# Tuning a minibinder against L-ribulose-5-phosphate 4-epimerase

A phenylalanine on a helix near the end of the target chain, surrounded by charged side chains, is the most distinctive residue of this site. The target is L-ribulose-5-phosphate 4-epimerase from Eubacterium, possibly just one domain of it, and the binder is a helical miniprotein of 63 residues. Nothing here is measured: structures and binding effects alike are computed.

Target: MLDELKEQVCDMNKRLQKLGLVEFTWGNASALDKESGLVVIKPSGVEYDELSPKKMVVLDLDGNTIDGILKPSSDTYTHLEVYKAFPDVRAVVHTHSEFATVWAQVGRAIPAYGISQSDFCLGDIPCTKPLTSEEIYGEFEKNAGLSIAREFADRDYLSSPGALLRNHGPFAWGETIDEAIRNAVVIERLAKMAYLTETLDGDSNIAPQAMIDKNFFRKHSYHNK

Starting binder: EEDMSAEDEKRAFFDKFERRMRRHHHHHHHHHRRRRRRFGGGSLDARLDALRQRFLKFLQQLQ

Modelled complex:
């Protein structure tokens, strides 16, 4: 079932490897079928070169496997909570890309130092708060996704389409597979630029608020953005 | 003279943006965990008002 979406999600995951965002069996990407409400995700423990559409796993939003013989990615419940919290999202990407992961490990939001980030989102790229011991020993992957939802209680999840999951790595999303992949690439690039900015000058300031606002509203207030 | 259609489209963007933020804020409190803050009466309203003023300033600069 969902054969076309399985092909798209298989390709989606292989594109992450081609783009250099994932290594080994790390990372996972999923998409949601609007009509059925079902999610297609990468299987656990399969090398990227060995992925095929038939190996994709189909789940409902409650985590029940609907189709597929392999175990879904270990981060499956995190993806499901993102879809439940953000109804307009149709694709989710998770990676351990190098620079975004560094920021997630430091536990800091990526500051808006320049125009490239202001064109992308309004302000910083957030990092989630620490999970409690109870959350870690409980339903860890689900609680990780709930922490992303909490971080976005006062943020717009479409105009700020990603977060750093603290101590873990970036999550990026979009209304399409292509948007989610692009957002993952942009977050990694912005993470690298911010790291290098702070390396050059540890007392760096974010861009002026007027510059942040002008670039964000210009890019996001047109119909065909 | 202003292009009312283009400005109306940008205002509609902000209204949609604001509506989405309010809906998500309500959904978060309703479905996951109670927060001390309440929908409609807390820091979200103040943040949205401040953001609206910054958006209106952006629109003014386009004229």
């Amino acid at each position: 079932m969902l054969d076309e979406l399985k092909e798209q999600v298989c390709d989606m995951n292989k594109r992450l490897q081609k783009l250099g965002l994932v290594e080994f069996t790390w990372g996972n990407a999923s998409a949601l079928d609007k009509e059925s409400g079902l999610v297609v995700i990468k299987p656990s423990g399969v090398e990227y070169d060995e992925l095929s559409p038939k190996k994709m796993v189909v789940l409902d939003l409650d985590g029940n496997t609907i189709d597929g013989i392999l175990k879904p990615s270990s981060d499956t419940y995190t993806h499901l909570e993102v879809y439940k919290a953000f109804p307009d999202v149709r694709a989710v990407v998770h990676t351990h890309s190098e620079f975004a992961t560094v920021w997630a490990q430091v536990g800091r939001a990526i500051p808006a130092y320049g125009i490239s980030q202001s064109d992308f989102c309004l302000g910083d790229i957030p990092c989630t708060k620490p999970l409690t011991s109870e959350e870690i020993y409980g339903e860890f992957e689900k609680n990780a996704g709930l922490s992303i939802a909490r971080e976005f209680a006062d943020r717009d999840y479409l105009s700020s389409p990603g977060a750093l999951l603290r101590n873990h790595g970036p999550f990026a999303w979009g209304e399409t597979i292509d948007e989610a992949i692009r957002n993952a690439v942009v977050i990694e690039r912005l993470a690298k630029m911010a790291y290098l900015t702070e390396t050059l000058d540890g007392d760096s300031n974010i861009a002026p608020q007027a510059m942040i606002d002008k670039n964000f509203f210009r890019k996001h207030s047109y119909h065909n953005k | 003279e202003e292009d009312m259609s283009a400005e109306d489209e940008k205002r509609a963007f902000f209204d949609k943006f604001e509506r989405r933020m309010r809906r998500h804020h309500h959904h978060h409190h309703h479905h996951h965990r109670r927060r001390r803050r309440r929908f409609g009466g807390g820091s979200l309203d103040a943040r949205l008002d401040a953001l609206r003023q910054r958006f209106l300033k952006f629109l003014q600069q386009l004229q």

That phenylalanine is the target's Phe217, and binder helix 3 lies against it. Binder helix 1 runs from the target's Ser221 across its acidic loop, Ala153 to Ser159, to Ala85. Each mutant is made from, and compared with, the best design so far, which I call the template. Substitutions are always in the binder, and every residue numbered above 63 belongs to the target.

## Mutant 1

We change methionine 21 to tyrosine and phenylalanine 58 to leucine. Met21, on helix 1, packs against target Asp154, Arg155 and Asp156; Phe58, on helix 3, against Lys214, Phe217 and Arg218. In silico, affinity declines, so the template stays. No reliable pose emerges. Tyrosine may crowd the loop, or leucine may underfill the aromatic site, but we cannot tell which.

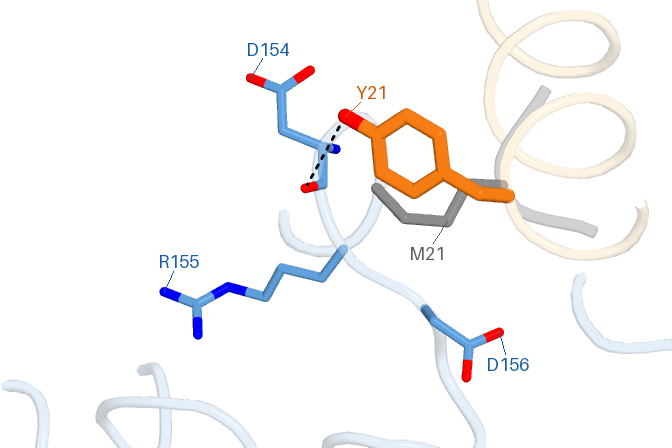
Methionine 21 to tyrosine beside Asp154, Arg155 and Asp156, with the old side chain gray, the new one orange and target residues blue. Only one of the repeated predictions is pictured each time, with dashes for its possible hydrogen bonds; a bond that most other predictions lack is treated as absent in the text.

## Mutant 2

Next come glutamate 9 to lysine and lysine 10 to leucine, early in helix 1. Glu9 grazes target His223, while Lys10 rests on Ser221 and Tyr222. This binder is predicted to perform like the template and is not kept. Its placement is uncertain, so the tie says little about either position.

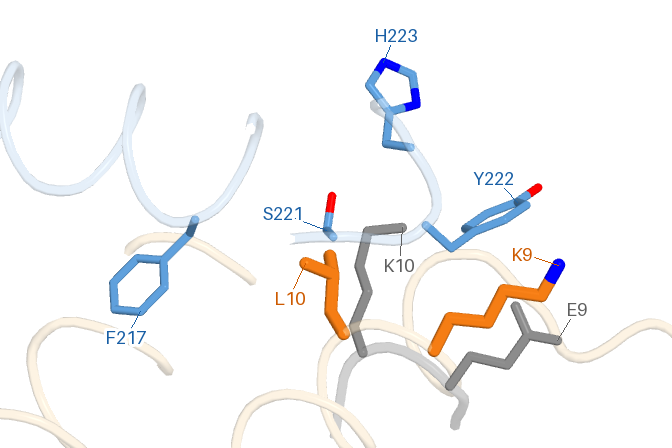
Lysine 10 to leucine and glutamate 9 to lysine, near Ser221, Tyr222 and His223.

## Mutant 3

Phenylalanine 58 to lysine, alone, replaces the ring lying against target Lys214, Phe217 and Arg218. The computed effect is a reduction in binding, and we discard it. Without a dependable pose I can only infer that losing ring packing and placing a positive charge between two basic residues both hurt.

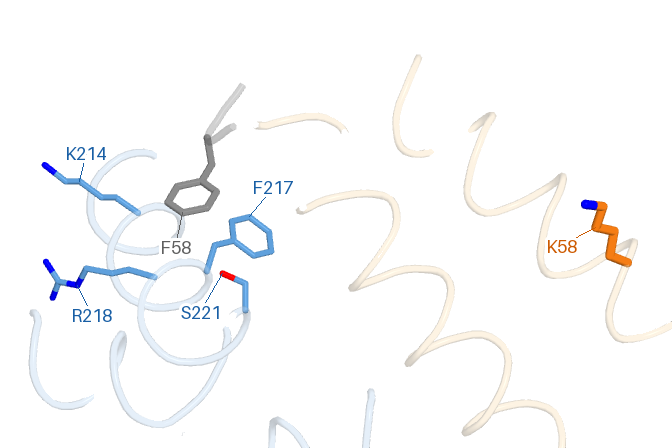
Phenylalanine 58 to lysine, overlaid on the earlier pose, with Lys214, Phe217 and Arg218.

## Mutant 4

Here we make histidine 25 to phenylalanine and arginine 47 to valine. His25, on helix 1, hydrogen-bonds to target Asp154 and the Ala153 backbone; Arg47, on helix 3, packs against Asp154. Predicted affinity improves, and this becomes the template.

Phe25 now packs on Ala153, and Val47 only brushes Asp154. Binder Phe13 gains Phe217, while Leu51 slips off Leu122. Nonpolar cover may suit Ala153 better than hydrogen bonds that compete with water, though the credit belongs to the pair.

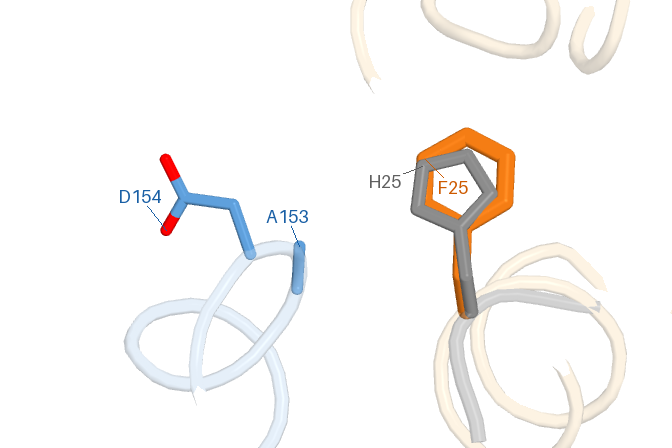
Histidine 25 to phenylalanine beside Ala153 and Asp154.

## Mutant 5

Helix 1 takes arginine 20 to serine, histidine 27 to lysine and histidine 28 to glutamine. Arg20 forms a salt bridge with target Asp156 and packs on Tyr157 and Leu158. His27 skims Lys84 and Ala85, and His28 contacts Arg150. The mutant is predicted to underperform the template badly and is dropped. It has no convincing pose; I suspect the lost salt bridge, although the other changes could contribute.

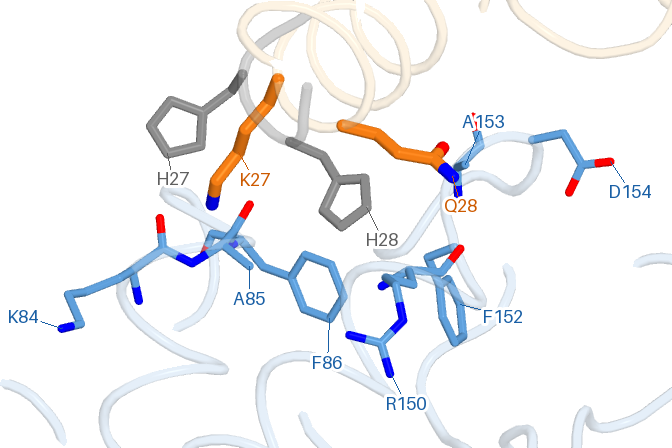
Histidine 28 to glutamine and histidine 27 to lysine, overlaid on the earlier pose, near Lys84, Ala85 and Arg150.

## Mutant 6

On the same helix we make phenylalanine 17 to aspartate, arginine 20 to methionine and phenylalanine 25 to leucine. Phe17 touches target Asp156, Ser159 and Phe216, Arg20 pairs with Asp156, and Phe25 covers Ala153. Modelled binding falls sharply, leaving the template in place. The pose is unresolved, but adding an acid beside Asp156 while removing its positive partner is plausibly repulsive.

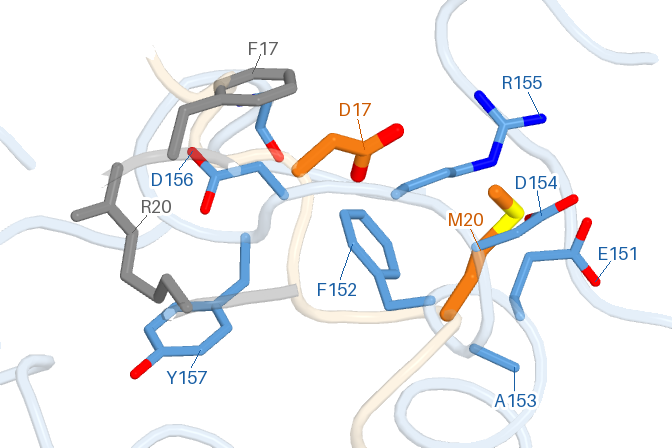
Arginine 20 to methionine and phenylalanine 17 to aspartate, overlaid on the earlier pose, near Asp154, Asp156 and Tyr157.

## Mutant 7

This mutant combines arginine 23 to glutamine with leucine 51 to phenylalanine. In the template, Arg23 on helix 1 makes a salt bridge with target Asp88 and a hydrogen bond with Tyr157. Leu51, on helix 3, lightly touches Leu122 and Phe217. Computed affinity declines, and neither change is kept. With no trustworthy pose, lost charge pairing and excess bulk both remain possible causes.

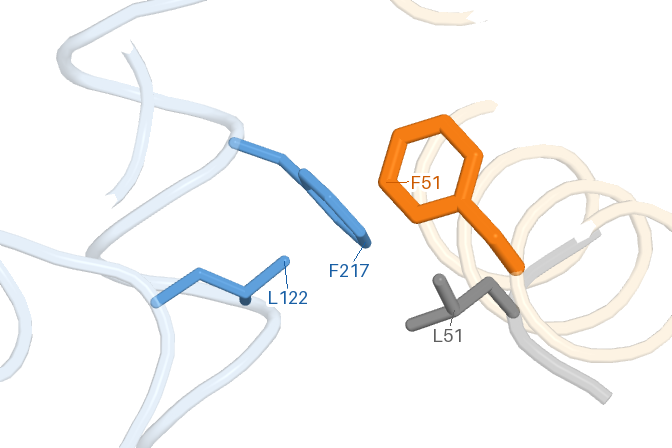
Leucine 51 to phenylalanine near Leu122 and Phe217.

## Mutant 8

Histidine 28 to leucine changes a helix 1 residue that leans on target Arg150. This binder outperforms the template in the prediction and replaces it.

Leu28 packs against Ala149, Arg150 and Ala153. Binder His24 also picks up Ala85, although Phe58 loses Lys214. Two alanine methyls and an arginine's aliphatic stem make a small nonpolar patch, which leucine probably fits better than a polar side chain does.

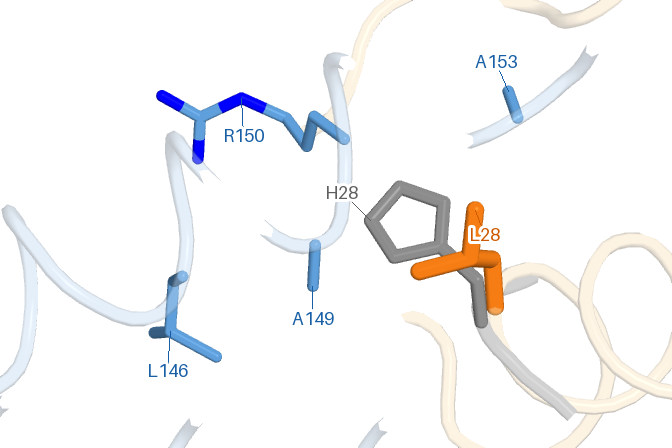
Histidine 28 to leucine with Leu146, Ala149, Arg150 and Ala153.

## Mutant 9

Alanine 6 to lysine alters a position near the start of helix 1 with no persistent target contact. The predicted effect is neutral, so alanine stays. Lysine finds no stable partner either, and probably remains in solvent. Binder His32 gains a contact with Arg150, to no evident benefit.

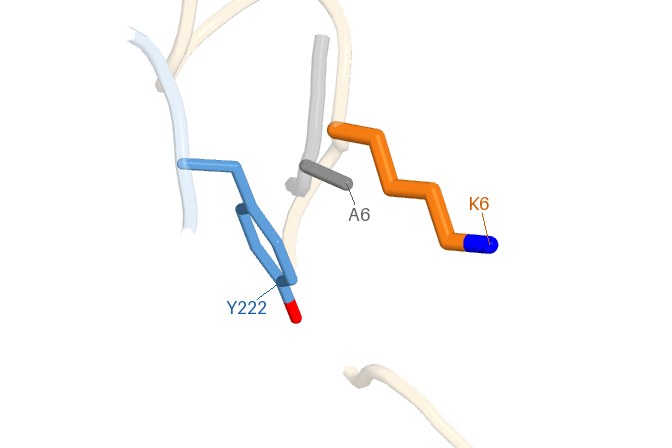
Alanine 6 to lysine near Tyr222.

## Mutant 10

We pair arginine 36 to valine with arginine 54 to tyrosine. Arg36, on helix 2, has no regular contact with the target. Arg54, on helix 3, packs against Gln209 and Asp213 and forms a salt bridge with the latter. In silico, affinity drops steeply, and the template stands. No pose is reliable, but leaving Asp213 without its counter-charge seems the likelier cause.

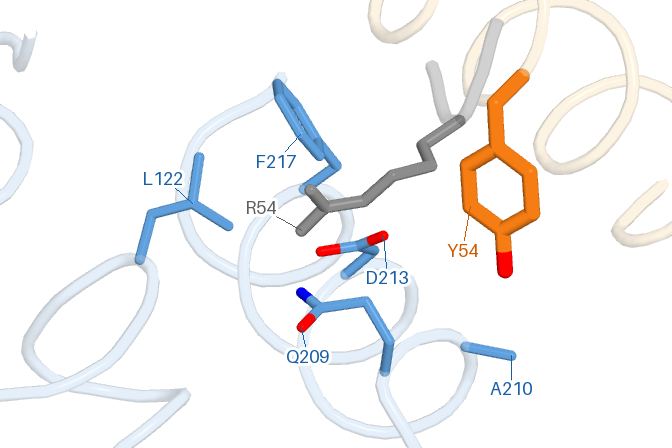
Arginine 54 to tyrosine near Gln209, Asp213 and Phe217.

## Mutant 11

Now we make phenylalanine 13 to arginine, leucine 44 to histidine and arginine 54 to glutamate. Phe13, on helix 1, nestles among target Phe216, Phe217, His220 and Ser221. On helix 3, Leu44 touches Asp154 and Arg54 pairs with Asp213. The mutant is predicted to fall far short of the template and is set aside.

It cannot be placed confidently. A charge in the aromatic cluster and an acid facing Asp213 both look costly, though their effects cannot be separated.

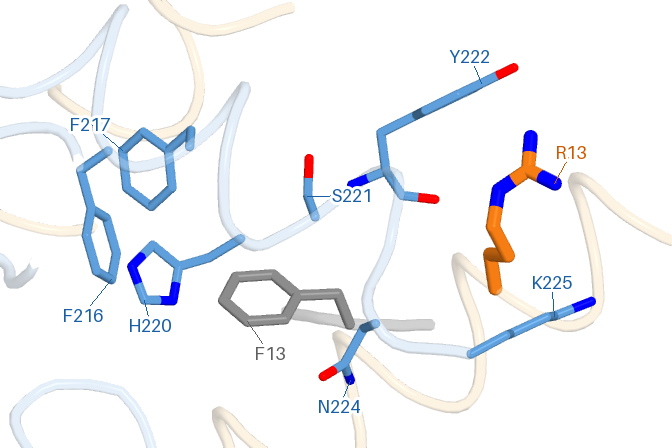
Phenylalanine 13 to arginine, overlaid on the earlier pose, with Phe216, Phe217, His220 and Ser221.

## Mutant 12

Histidine 32 to phenylalanine changes a loop residue just past helix 1 that makes no steady contact with the target. The result is a large reduction in computed binding, so histidine stays. There is no dependable pose, and the template's contacts do not explain the loss.

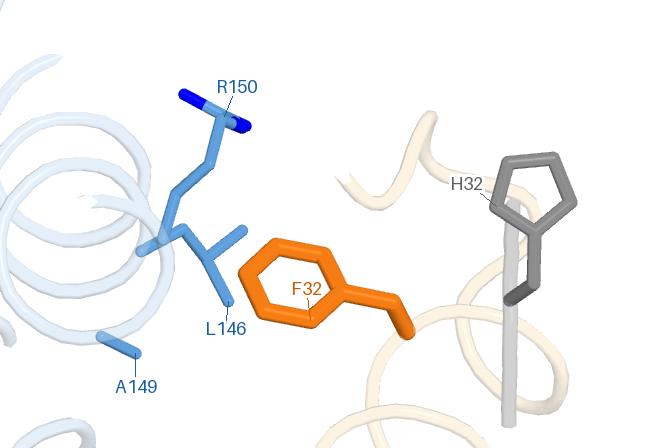
Histidine 32 to phenylalanine near Leu146, Ala149 and Arg150.

## Mutant 13

Lysine 10 to alanine shortens a helix 1 side chain that now packs on target Ser221. Predicted affinity improves, giving us a new template.

Ala10 makes only glancing contact with Ser221 and Tyr222, but binder Phe58 regains Lys214 and adds Tyr222. Ser159 switches from Phe17 to Phe13. A small side chain may let the target's tail settle closer, which would fit the lack of a predicted gain with leucine here, though that mutant also changed Glu9.

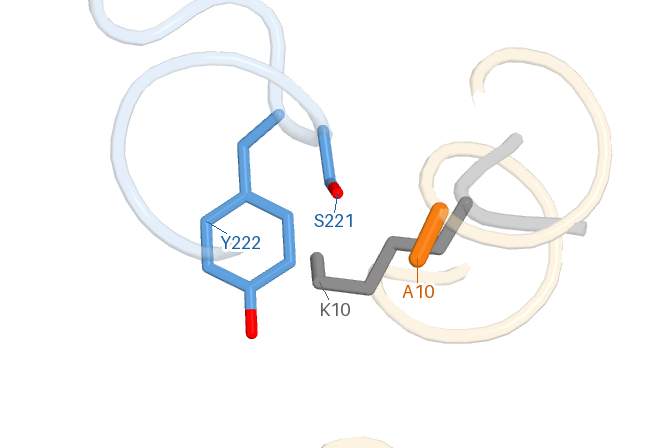
Lysine 10 to alanine beside Ser221 and Tyr222.

## Mutant 14

We introduce phenylalanine 17 to leucine, histidine 27 to arginine and glutamine 61 to serine. Phe17 contacts target Asp156 and Phe216, His27 grazes Lys84 and Ala85, and Gln61, at the end of helix 3, has no lasting contact. The binder outperforms the template in silico, and all three changes carry forward.

Leu17 keeps only Asp156, and Ser61 remains free. Arg27 hydrogen-bonds to the Ala85 backbone and packs on Pro87. Binder Ala10 gains a backbone-to-backbone hydrogen bond with Ser221, and Leu51 recovers Leu122. Meanwhile Phe13 loses Ser159, and Arg23 releases Asp88 and Tyr157. Arginine's reach and leucine's smaller size may reseat the helix, but no single substitution can claim the gain.

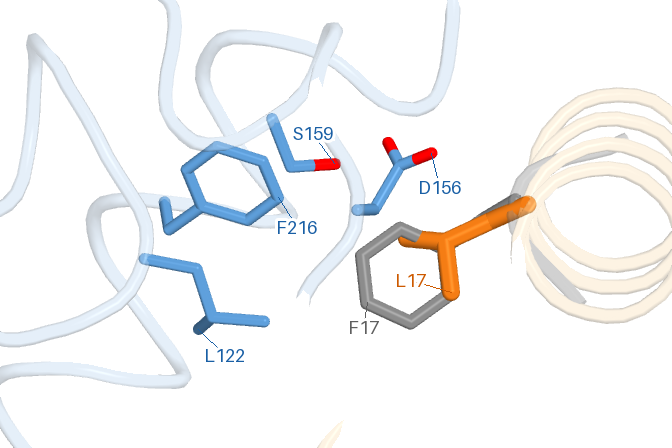
Phenylalanine 17 to leucine with Leu122, Asp156, Ser159 and Phe216.

## Mutant 15

Histidine 31 to arginine alters the end of helix 1, where histidine has no consistent target partner. The modelled effect is neutral, and we keep the template. Arg31 forms a salt bridge with target Glu81 but also approaches Lys84, so attraction and repulsion may cancel.

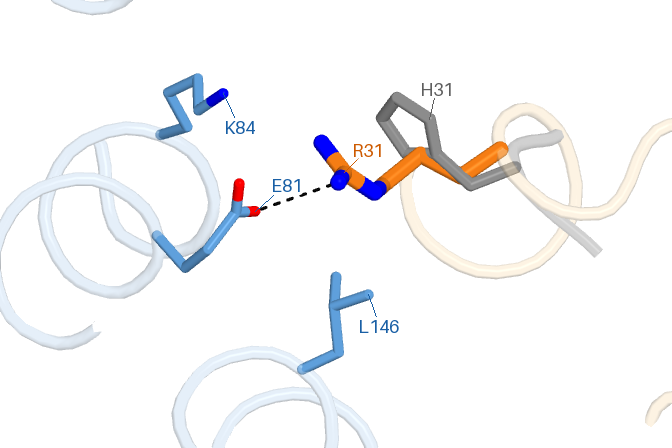
Histidine 31 to arginine near Glu81, Lys84 and Leu146.

## Mutant 16

Arginine 36 to asparagine changes a helix 2 residue lying clear of the target. Computed affinity is on par with the template, which stays. Asparagine is equally disengaged. This tolerance points toward position 54 as the trouble in mutant 10, although valine at 36 could behave differently.

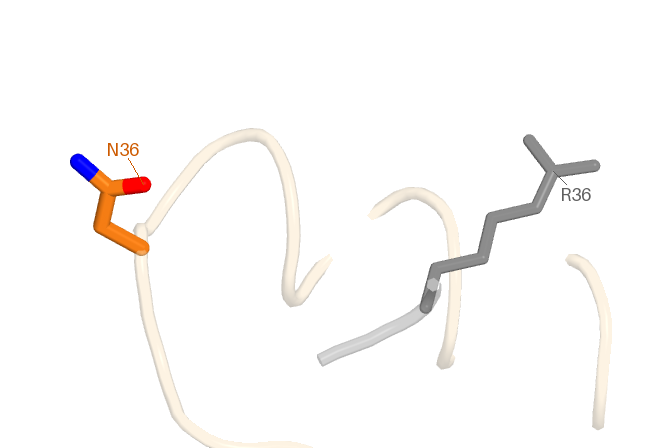
Arginine 36 to asparagine, with the old binder overlaid on the new pose and no target residue close enough to draw.

## Mutant 17

Here the changes are histidine 29 to valine, phenylalanine 39 to leucine and leucine 44 to phenylalanine. His29 on helix 1 and Phe39 on helix 2 make no sustained target contacts, while Leu44 rests on Asp154. The mutant is predicted to perform like the template and is not adopted. Val29 and Leu39 stay unengaged, and Phe44 touches the same aspartate, which apparently offers a larger ring nothing extra.

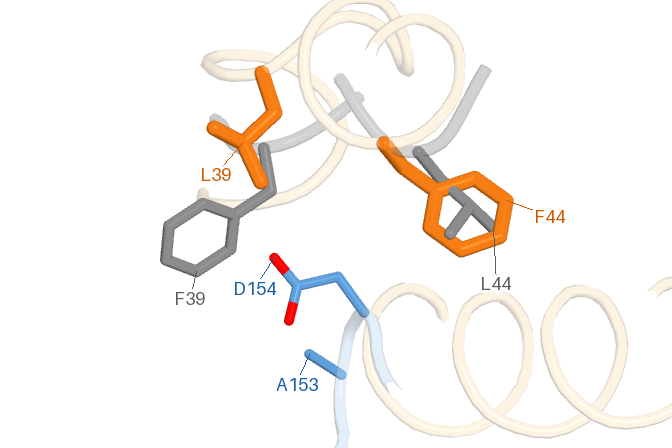
Leucine 44 to phenylalanine and phenylalanine 39 to leucine, with Ala153 and Asp154.

## Mutant 18

Arginine 54 to asparagine, alone, replaces the residue that packs on target Gln209 and pairs with Asp213. Predicted binding is reduced, so arginine stays.

Asn54 still touches and hydrogen-bonds to Asp213, but the salt bridge and Gln209 contact disappear. Binder Leu51 gains Phe217, while Val47 loses Asp154. A short neutral amide seems a poor replacement for a long cation, consistent with the predicted losses in the tyrosine and glutamate mutants.

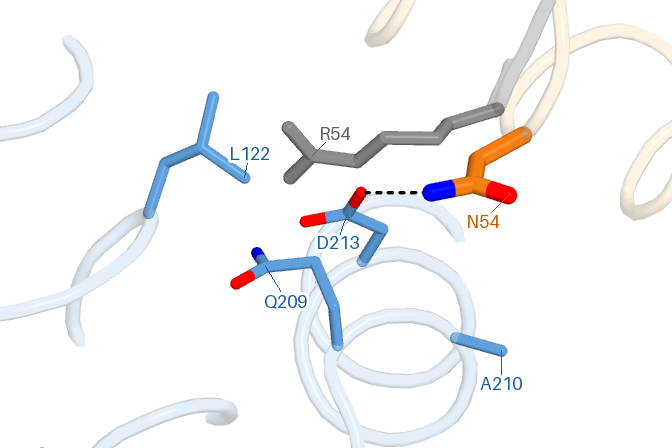
Arginine 54 to asparagine near Leu122, Gln209, Ala210 and Asp213.

## The final design

The best design is mutant 14, predicted to bind far better than the start and modelled with a confident interface. It accumulates Ala10, Leu17, Phe25, Arg27, Leu28, Val47 and Ser61.

Final binder: EEDMSAEDEARAFFDKLERRMRRHFHRLHHHHRRRRRRFGGGSLDAVLDALRQRFLKFLQSLQ

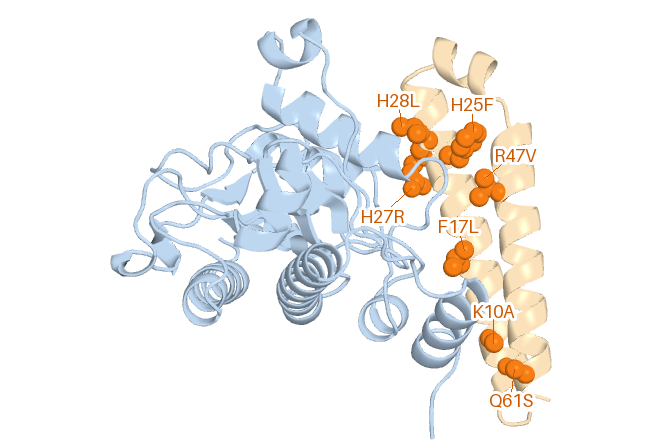
The final complex, with the target pale blue, the binder pale orange and side chains that differ from the start as orange spheres.

## What this target wants

The predictions favor aromatic packing around target Phe217, supplied by binder Phe13, Phe55 and Phe58, with a small residue at 10 beside Ser221. They favor arginine at 54 for Asp213 and, on evidence from combined substitutions, at 20 for Asp156. Leucine at 28 suits the patch formed by Ala149, Arg150 and Ala153.

Leu17, Phe25, Arg27 and Val47 belong to favored combinations, so their individual worth is uncertain. Met21 lies along the acidic loop and His24 hydrogen-bonds to the target backbone throughout, but neither is tested alone.

The models argue against lysine at 58, phenylalanine at 32 and removing the charge at 54. Less directly, they disfavor a charge at 13 and acids facing Asp156 or Asp213. An extra salt bridge at the rim, with a like charge next door, brings no predicted gain.